# Substitutions in a nanobody against an ethyl tert-butyl ether degradation protein

The target is an ethyl tert-butyl ether degradation protein from Betaproteobacteria, or possibly one domain of it.

Target sequence: MEDRVVIKVSVYYPYTPDNRFDFTYYCNEHMPMVKDRLGDACQGIAVDRGISAEAPGSEPLYAAVCHLFFNSVEDFGAAFAPHEKEIMEDIPNYTDIKPVIQISEVLINARRSEHGPFHLHLPDTTA

The site is largely helical, running from target V73 to M88, with P99 in a loop and I101 and I103 in a strand alongside. The binder is a 113-residue nanobody, numbered sequentially rather than by an antibody scheme.

Starting binder: QVQLQESGGGLVQAGGSLRLSCAASGNDISDESMGWYRQAPGKEREFVAAIFLMVGPIYADSVKGRFTISRDNAKNTVYLQMNSLKPEDTAVYYCASFNSGYWGQGTQVTVSS

Predicted complex (target, then binder):
């Protein structure tokens, strides 16, 4: 039986030329703390370093993006509330960027497995 | 010391509305997440709603669209507007200050058929 993640909390760090983003601290100190505090509610984490925007060699739109996966908005809210201040206060330790946060329903989350065919399971988008 | 005082509970008919208040002292509600939980007889306490610093308010699925959490920082007070009330909303409602870890004493909400 497979439990599917149904929502994603995305934390976008907009790029500007003068920004600082310490990926070593973020990946090795901040995100392990966040995972620990969110506990079993957090179903997955993805952290992205920006490479470029559309044009080759251009600066990315976001220096970094973090995606946190949960089974519901309620599960995220309940897990995050006791730790929001601690998580927020750690931000200056890795960046001066003010993040932008979006909560989304995950309609498709597919990845090629090592030994299986790659299949899409089409969602109901009428809601 | 943080103190949370809930008020605004009572008896209301199904389909009706109530507004709960949580007056806080000893903390600054603009500086932490605040929320509401409820507990019905014979059930575990359950999450109702929370208001955050970095994201918009979040609601339990059972109350989404009917309840609205808000705050008035000048009065150091959190509110829960409860519309379209149902008998299953009957419970003691507790205000919580999440970072500080304090709870109010609760206010009874009873929704009659």
């Amino acid at each position: 039986m497979e439990d599917r993640v149904v929502i994603k909390v995305s934390v976008y760090y907009p790029y500007t030329p003068d920004n600082r983003f310490d990926f070593t601290y973020y990946c090795n100190e901040h995100m392990p703390m966040v995972k620990d505090r969110l506990g079993d509610a957090c179903q997955g984490i993805a952290v992205d370093r920006g490479i470029s925007a559309e044009a080759p060699g251009s600066e990315p739109l976001y220096a970094a993006v973090c995606h946190l996966f949960f089974n519901s908005v309620e599960d995220f809210g309940a897990a995050f509330a006791p730790h929001e201040k601690e998580i927020m206060e750690d931000i200056p330790n890795y960046t001066d960027i003010k993040p932008v946060i979006q909560i989304s329903e995950v309609l498709i989350n597919a990845r090629r497995s090592e030994h299986g065919p790659f299949h899409l399971h089409l969602p109901d988008t009428t809601a | 010391q943080v103190q949370l005082q809930e008020s605004g509970g009572g008896l209301v008919q199904a389909g009706g509305s109530l507004r709960l208040s949580c007056a806080a002292s000893g903390n600054d509600i603009s500086d932490e997440s605040m929320g509401w939980y409820r507990q019905a007889p014979g059930k575990e306490r359950e999450f109702v709603a929370a208001i955050f610093l970095m994201v918009g308010p979040i609601y339990a699925d059972s109350v989404k669209g009917r309840f609205t959490i808000s705050r008035d920082n000048a009065k150091n007070t959190v509110y829960l507007q409860m519309n379209s009330l149902k008998p299953e909303d009957t419970a003691v409602y507790y205000c919580a200050s999440f970072n500080s870890g304090y709870w109010g004493q609760g206010t009874q909400v009873t929704v009659s058929s």

All structures and binding effects here come from prediction, not laboratory testing. Each variant is made from, and compared with, the best design so far, called the working design. Substitutions always refer to the binder.

## D31→E, S33→L and N99→E

Which direction does predicted binding move with these substitutions? Sharply downward. Binder S33, in CDR1, originally hydrogen-bonds to target E84, while D31 grazes target K85 and N99, in CDR3, packs against it. Leucine cannot make that hydrogen bond, a possible cause, but the variant has no reliable pose to inspect.

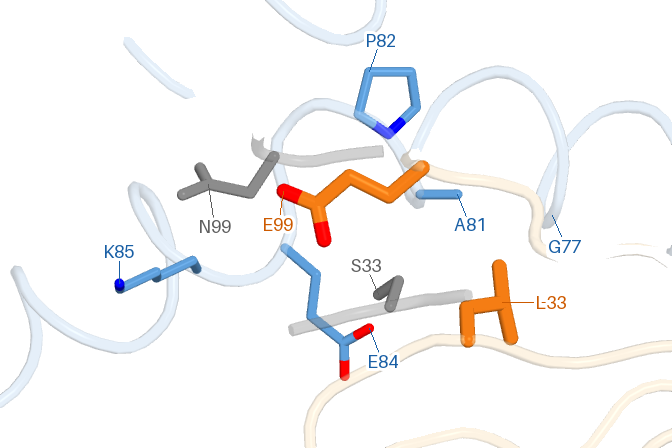
S33→L and N99→E near target A81, E84 and K85, with old side chains gray, new ones orange and target residues blue. Only one of the repeated predictions is pictured each time, with dashes for its possible hydrogen bonds; the text follows the consensus of the predictions, so the two can differ.

## F52→S and F98→K

Should this pair be avoided? Yes, predicted binding drops steeply. Binder F52, in CDR2, covers target G77, F80, A81 and E84, and F98, in CDR3, rests on target A81 and P82. No convincing complex forms, perhaps because serine and lysine suit this largely nonpolar surface poorly.

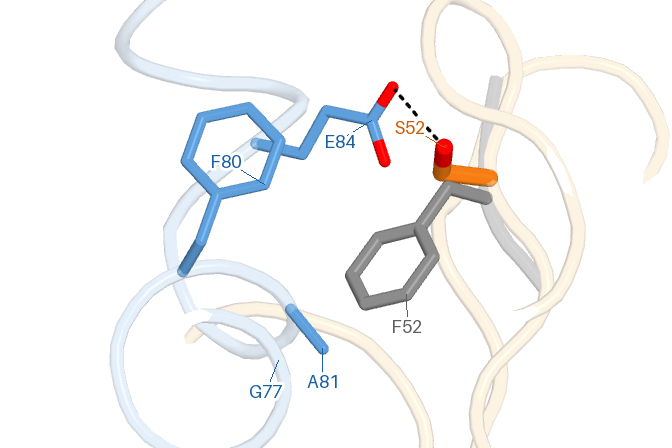
F52→S beside target G77, F80, A81 and E84.

## F52→L, L53→K and N99→D

Do these substitutions improve the fit to the target? Yes, predicted binding improves, and this becomes the working design. Binder L52 keeps target F80, A81 and E84 but releases G77. K53 preserves leucine's backbone hydrogen bond to target E84 and its packing on E84 and M88, while D99 stays against target K85.

Both new charges sit by opposite charges, which may outweigh the packing lost elsewhere on target E74, A81 and I91. No substitution can be credited alone.

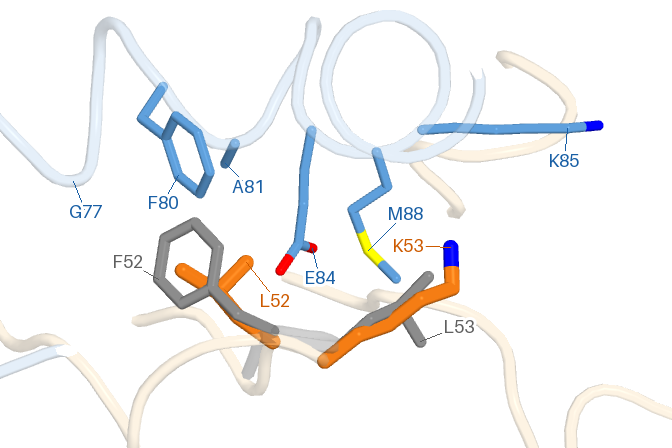
F52→L and L53→K near target F80, A81, E84 and M88.

## L52→R and F98→W

Would adopting this variant give us a better binder? No, it is a large predicted setback, with no dependable pose. Arginine may be too long and polar for leucine's place against target F80 and A81, and tryptophan too bulky over target P82.

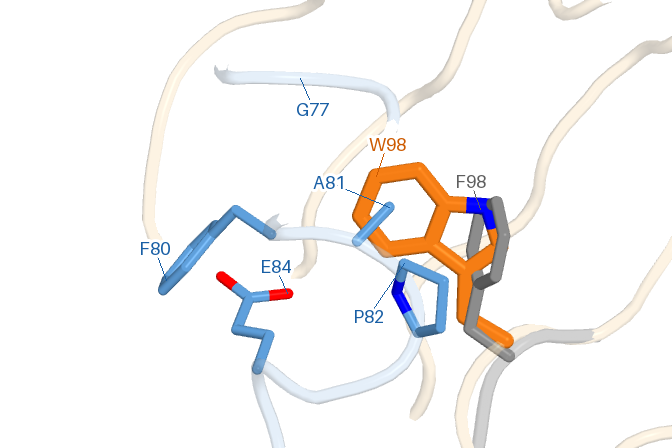
F98→W near target A81 and P82, overlaid on the earlier design's pose.

## I58→V and Y59→R

Is this CDR2 variant expected to bind worse than the working design? Yes, much worse. Binder I58 packs on target V73, F76 and G77, whereas the shorter valine holds only V73. R59 merely brushes target V73 and E74, much as tyrosine brushed E74. Binder V55 picks up target F76, apparently too little compensation.

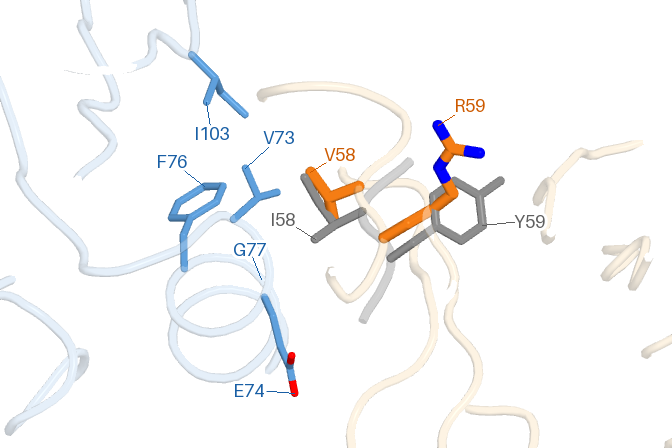
I58→V and Y59→R near target V73, E74, F76 and G77.

## K53→F, I58→N and Y59→S

Does this variant gain binding? No, it is predicted to lose a great deal, and its placement is uncertain. Phenylalanine removes the positive charge beside target E84, and asparagine brings a polar group to target V73 and F76. Either could matter more than losing the glancing contact of binder Y59.

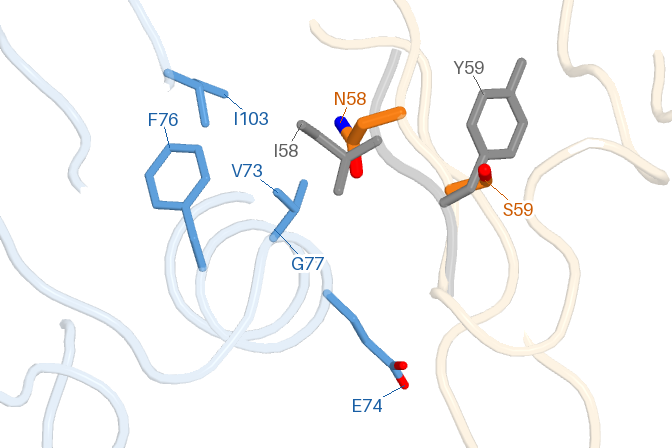
I58→N and Y59→S near target V73, E74 and F76, overlaid on the earlier design's pose.

## S33→G and F98→L

Where does predicted binding go with this pair? Far down. Binder G33 has no hydroxyl, so the hydrogen bond to target E84 dwindles to a faint touch. L98 keeps target A81 but loses P82. Both losses plausibly contribute.

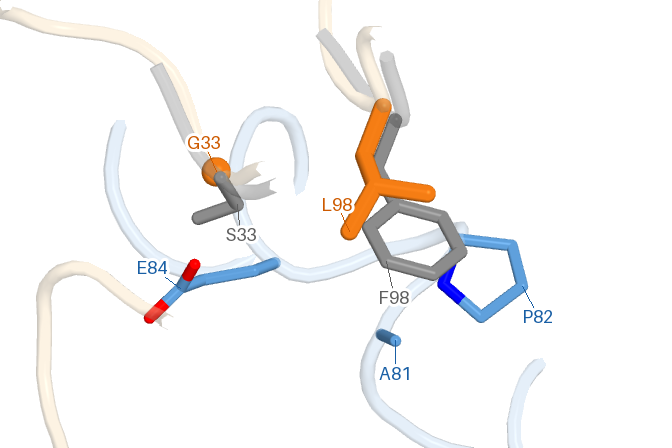
S33→G and F98→L near target A81, P82 and E84.

## I58→H, F98→Y and D99→E

Are these substitutions best avoided? Together, yes: predicted binding falls heavily, without a trustworthy pose. Binder Y98 keeps a ring for target P82, and E99 a negative charge for target K85, though both are longer. Histidine may also be a poor match for nonpolar target V73 and F76.

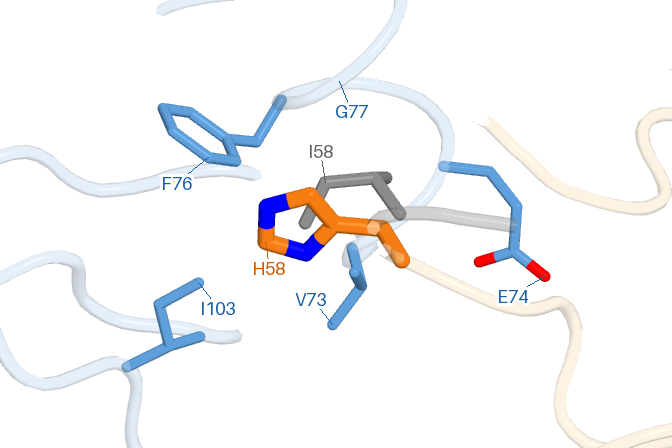
I58→H beside target V73, F76 and G77.

## L52→F, K53→P and I58→V

Does this combination complement the target better? No, modelled binding worsens greatly, and no clear pose emerges. Phenylalanine was accommodated at binder position 52 initially, so suspicion falls more on the others. Proline could distort the backbone that bonds to target E84, and valine shortens the reach toward target F76.

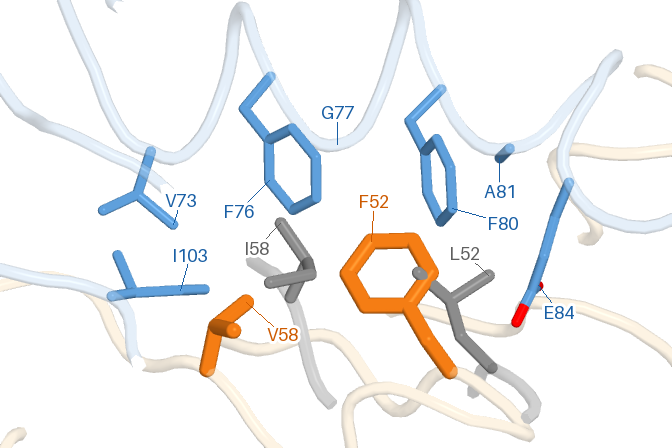
L52→F and I58→V near target V73, F76, F80 and A81.

## L52→F, K53→P and D99→V

Would switching to this variant be progress? No, it is a major predicted step back, again without a settled pose. Binder I58 is intact this time, which points more strongly to proline, although valine also removes the negative charge beside target K85.

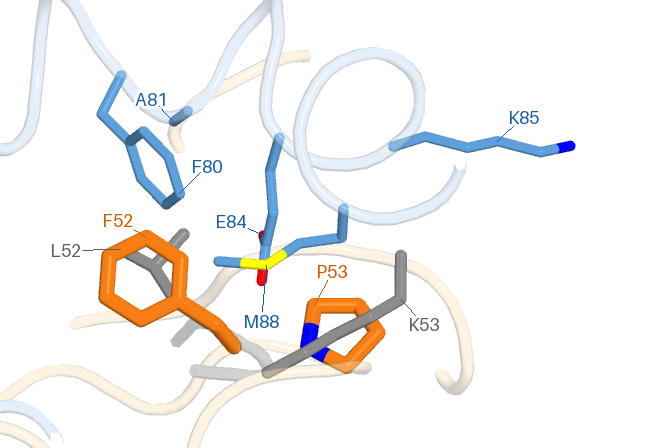
L52→F and K53→P near target F80, A81, E84 and M88.

## S33→I, I58→L and F98→W

Should we expect weaker binding from this variant? Yes, far weaker, with no credible placement. Isoleucine removes the hydroxyl that bonds to target E84, leucine reshapes the contact with target V73 and F76, and tryptophan enlarges the ring over target P82. Their effects cannot be separated.

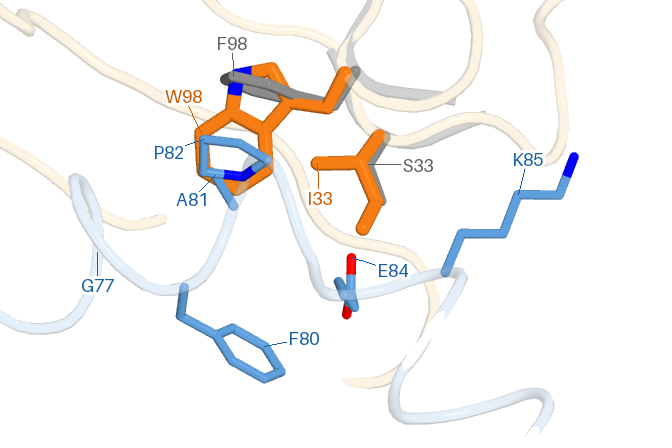
S33→I and F98→W near target A81, P82 and E84, overlaid on the earlier design's pose.

## Y59→Q and F98→I

Does this pair count as a gain in binding? No, it is a large predicted loss, and the complex is poorly defined. Binder Y59 only skims target E74, so the likelier cause is trading the flat ring on target A81 and P82 for a branched chain.

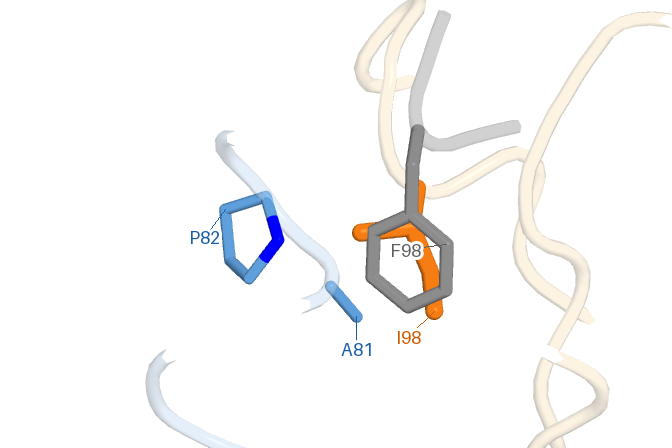
F98→I beside target A81 and P82.

## M54→K and I58→V

Which way does predicted binding shift here? Steeply downward, leaving no reliable pose. Binder M54, in CDR2, bonds to target E84 through its backbone and packs on E84, M88 and I101. Lysine may bring charge into a greasy recess, though V58 has already appeared in much weaker predicted binders.

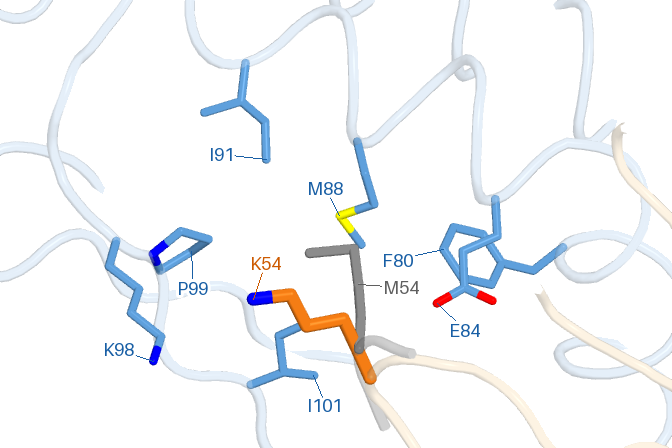
M54→K among target F80, E84, M88 and I101.

## S33→E, K53→H and I58→L

Should we steer clear of this set? Yes, computed binding collapses, and the pose is unresolved. Binder E33 would put a like charge beside target E84, just as H53 gives up most of the positive charge there. L58 also alters the shape facing target V73 and F76.

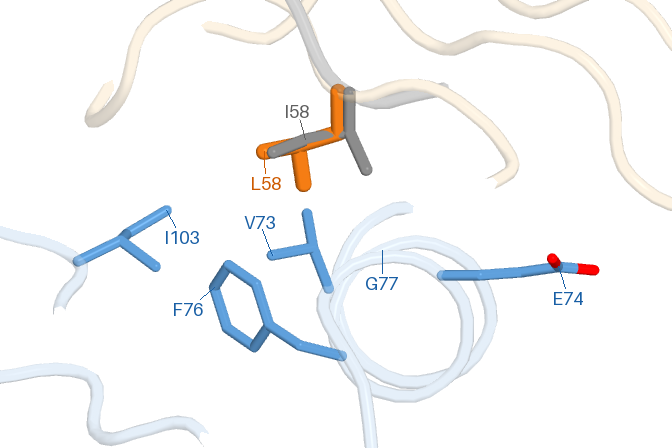
I58→L beside target V73, F76 and G77.

## I58→Y and F98→K

Do these substitutions make a better interface? No, predicted binding is much poorer, with no convincing complex. Tyrosine may crowd the helix at target G77, where isoleucine lay, while lysine removes the ring over target P82.

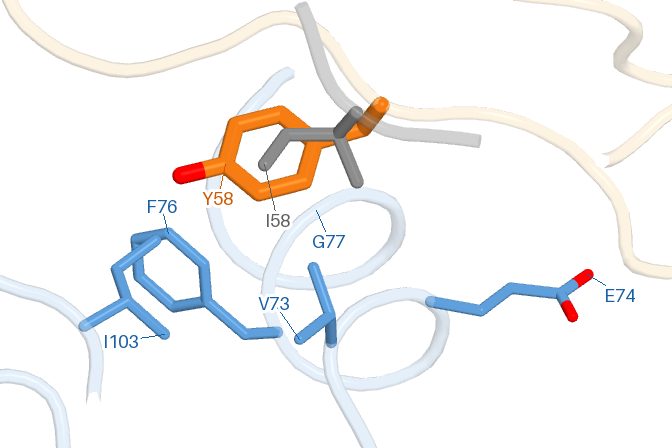
I58→Y beside target V73, F76 and G77.

## S33→T and F98→H

Would this variant improve on the working design? Yes, it is a predicted improvement, and both substitutions carry forward. Binder T33 keeps the hydrogen bond to target E84 and adds packing on A81, plausibly through its extra methyl group. H98 covers target A81 and P82 as phenylalanine did, using a smaller ring.

Elsewhere, binder L52 gains target F76 and K53 gains target K85, while M54 stops packing on target E84. Neither substitution is tested alone.

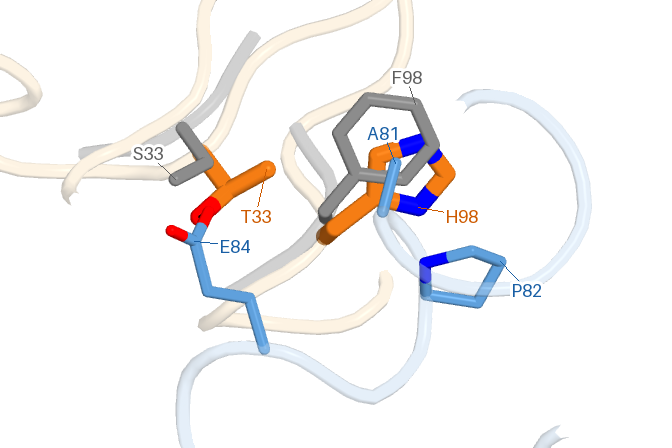
S33→T and F98→H near target A81, P82 and E84.

## L52→P and I58→R

Is this variant likely to bind less well? Yes, far less well in the prediction, which finds no secure pose. Binder L52 now spans target F76, F80, A81 and E84, and proline probably cannot. Arginine brings a long, charged chain to I58's place on target V73 and G77.

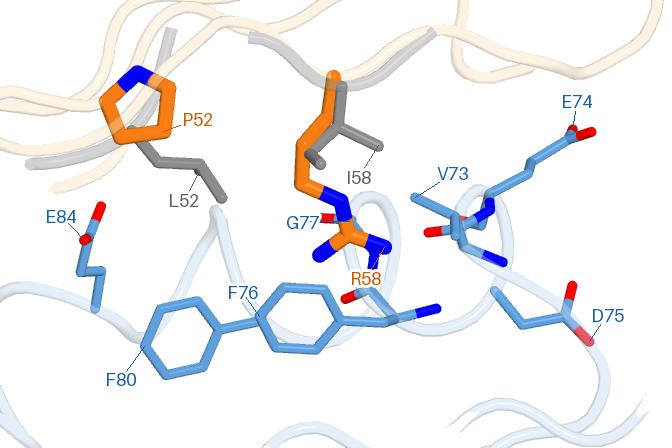
L52→P and I58→R near target V73, F76 and F80, overlaid on the earlier design's pose.

## L52→V, V55→L and D99→F

Is binding gained with these substitutions? No, predicted binding falls a long way, and the placement is unclear. Valine may fall short of target F76 and F80, leucine may crowd binder V55's CDR2 contact with target I101, and phenylalanine removes the charge facing target K85.

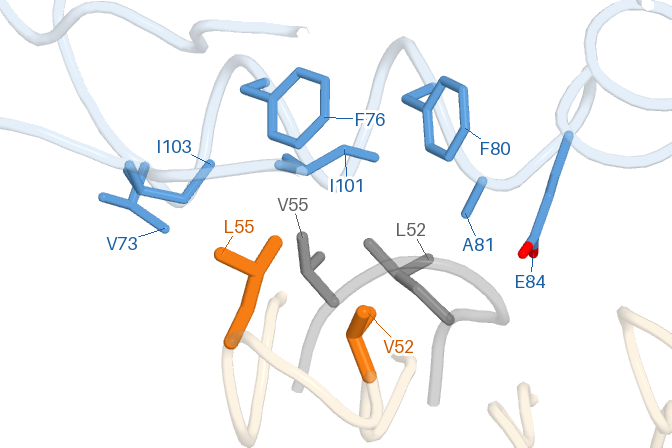
L52→V and V55→L near target F76, F80 and I101.

## A50→Y and I58→L

In which direction does this pair move predicted binding? Strongly downward. In CDR2, binder A50 only grazes target A81, whereas Y50 packs on target E74 and G77. L58 keeps target V73 and exchanges G77 for F76.

The pose shifts. Binder K53 gains a hydrogen bond to the backbone of target A81, but T33 loses its bond to target E84, and framework F47 leaves target G77 and A78 while gaining V73. The new contacts seem not to repay the displaced ones.

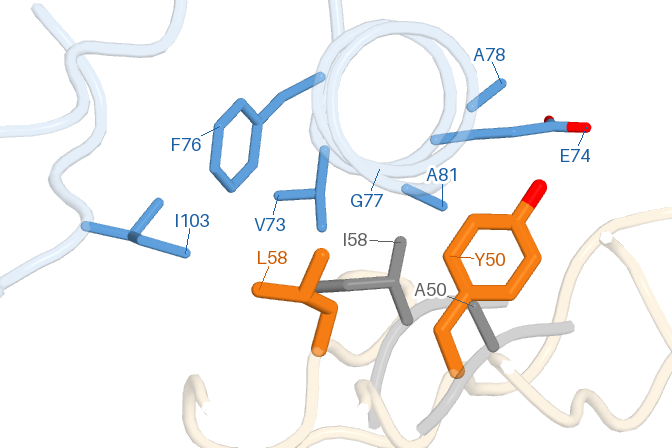
A50→Y and I58→L near target V73, E74, G77 and A78.

## The resulting design

The best design carries S33→T, F52→L, L53→K, F98→H and N99→D. It is predicted to bind far better than the start, with a confidently modelled interface.

Final binder: QVQLQESGGGLVQAGGSLRLSCAASGNDISDETMGWYRQAPGKEREFVAAILKMVGPIYADSVKGRFTISRDNAKNTVYLQMNSLKPEDTAVYYCASHDSGYWGQGTQVTVSS

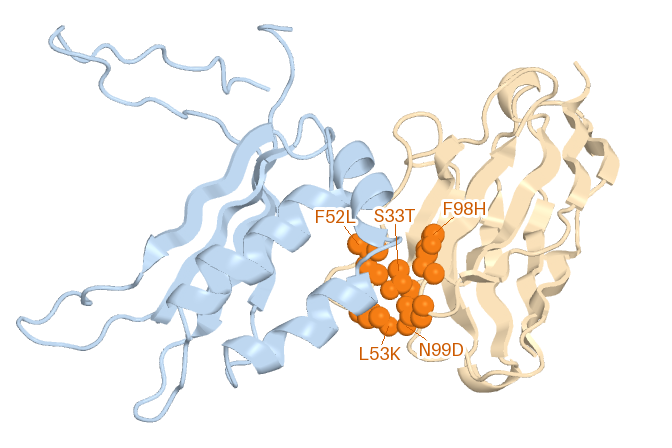
The final complex, with the target pale blue, the binder pale orange and side chains that differ from the start as orange spheres.

## What this target wants

The predictions favor a binder organized around target E84, with a small hydroxyl side chain at binder position 33 and backbone hydrogen bonds from positions 53 and 54. Binder K53 and D99 offer opposite charges to target E84 and K85.

Around these, they favor nonpolar packing: binder L52 on target F76, F80 and A81, M54 on M88, P99 and I101, V55 on I101, and I58 on V73 and G77. A compact ring at binder position 98, histidine or phenylalanine, suits target A81 and P82. Framework F47, A60 and D61 hold the end near target E74, despite D61's like charge.

The predictions disfavor variants that replace binder I58, remove the hydroxyl at 33, put proline at 52 or 53, add bulk at 50, or enlarge or remove the ring at 98. Because every variant combines substitutions, these preferences remain inferences.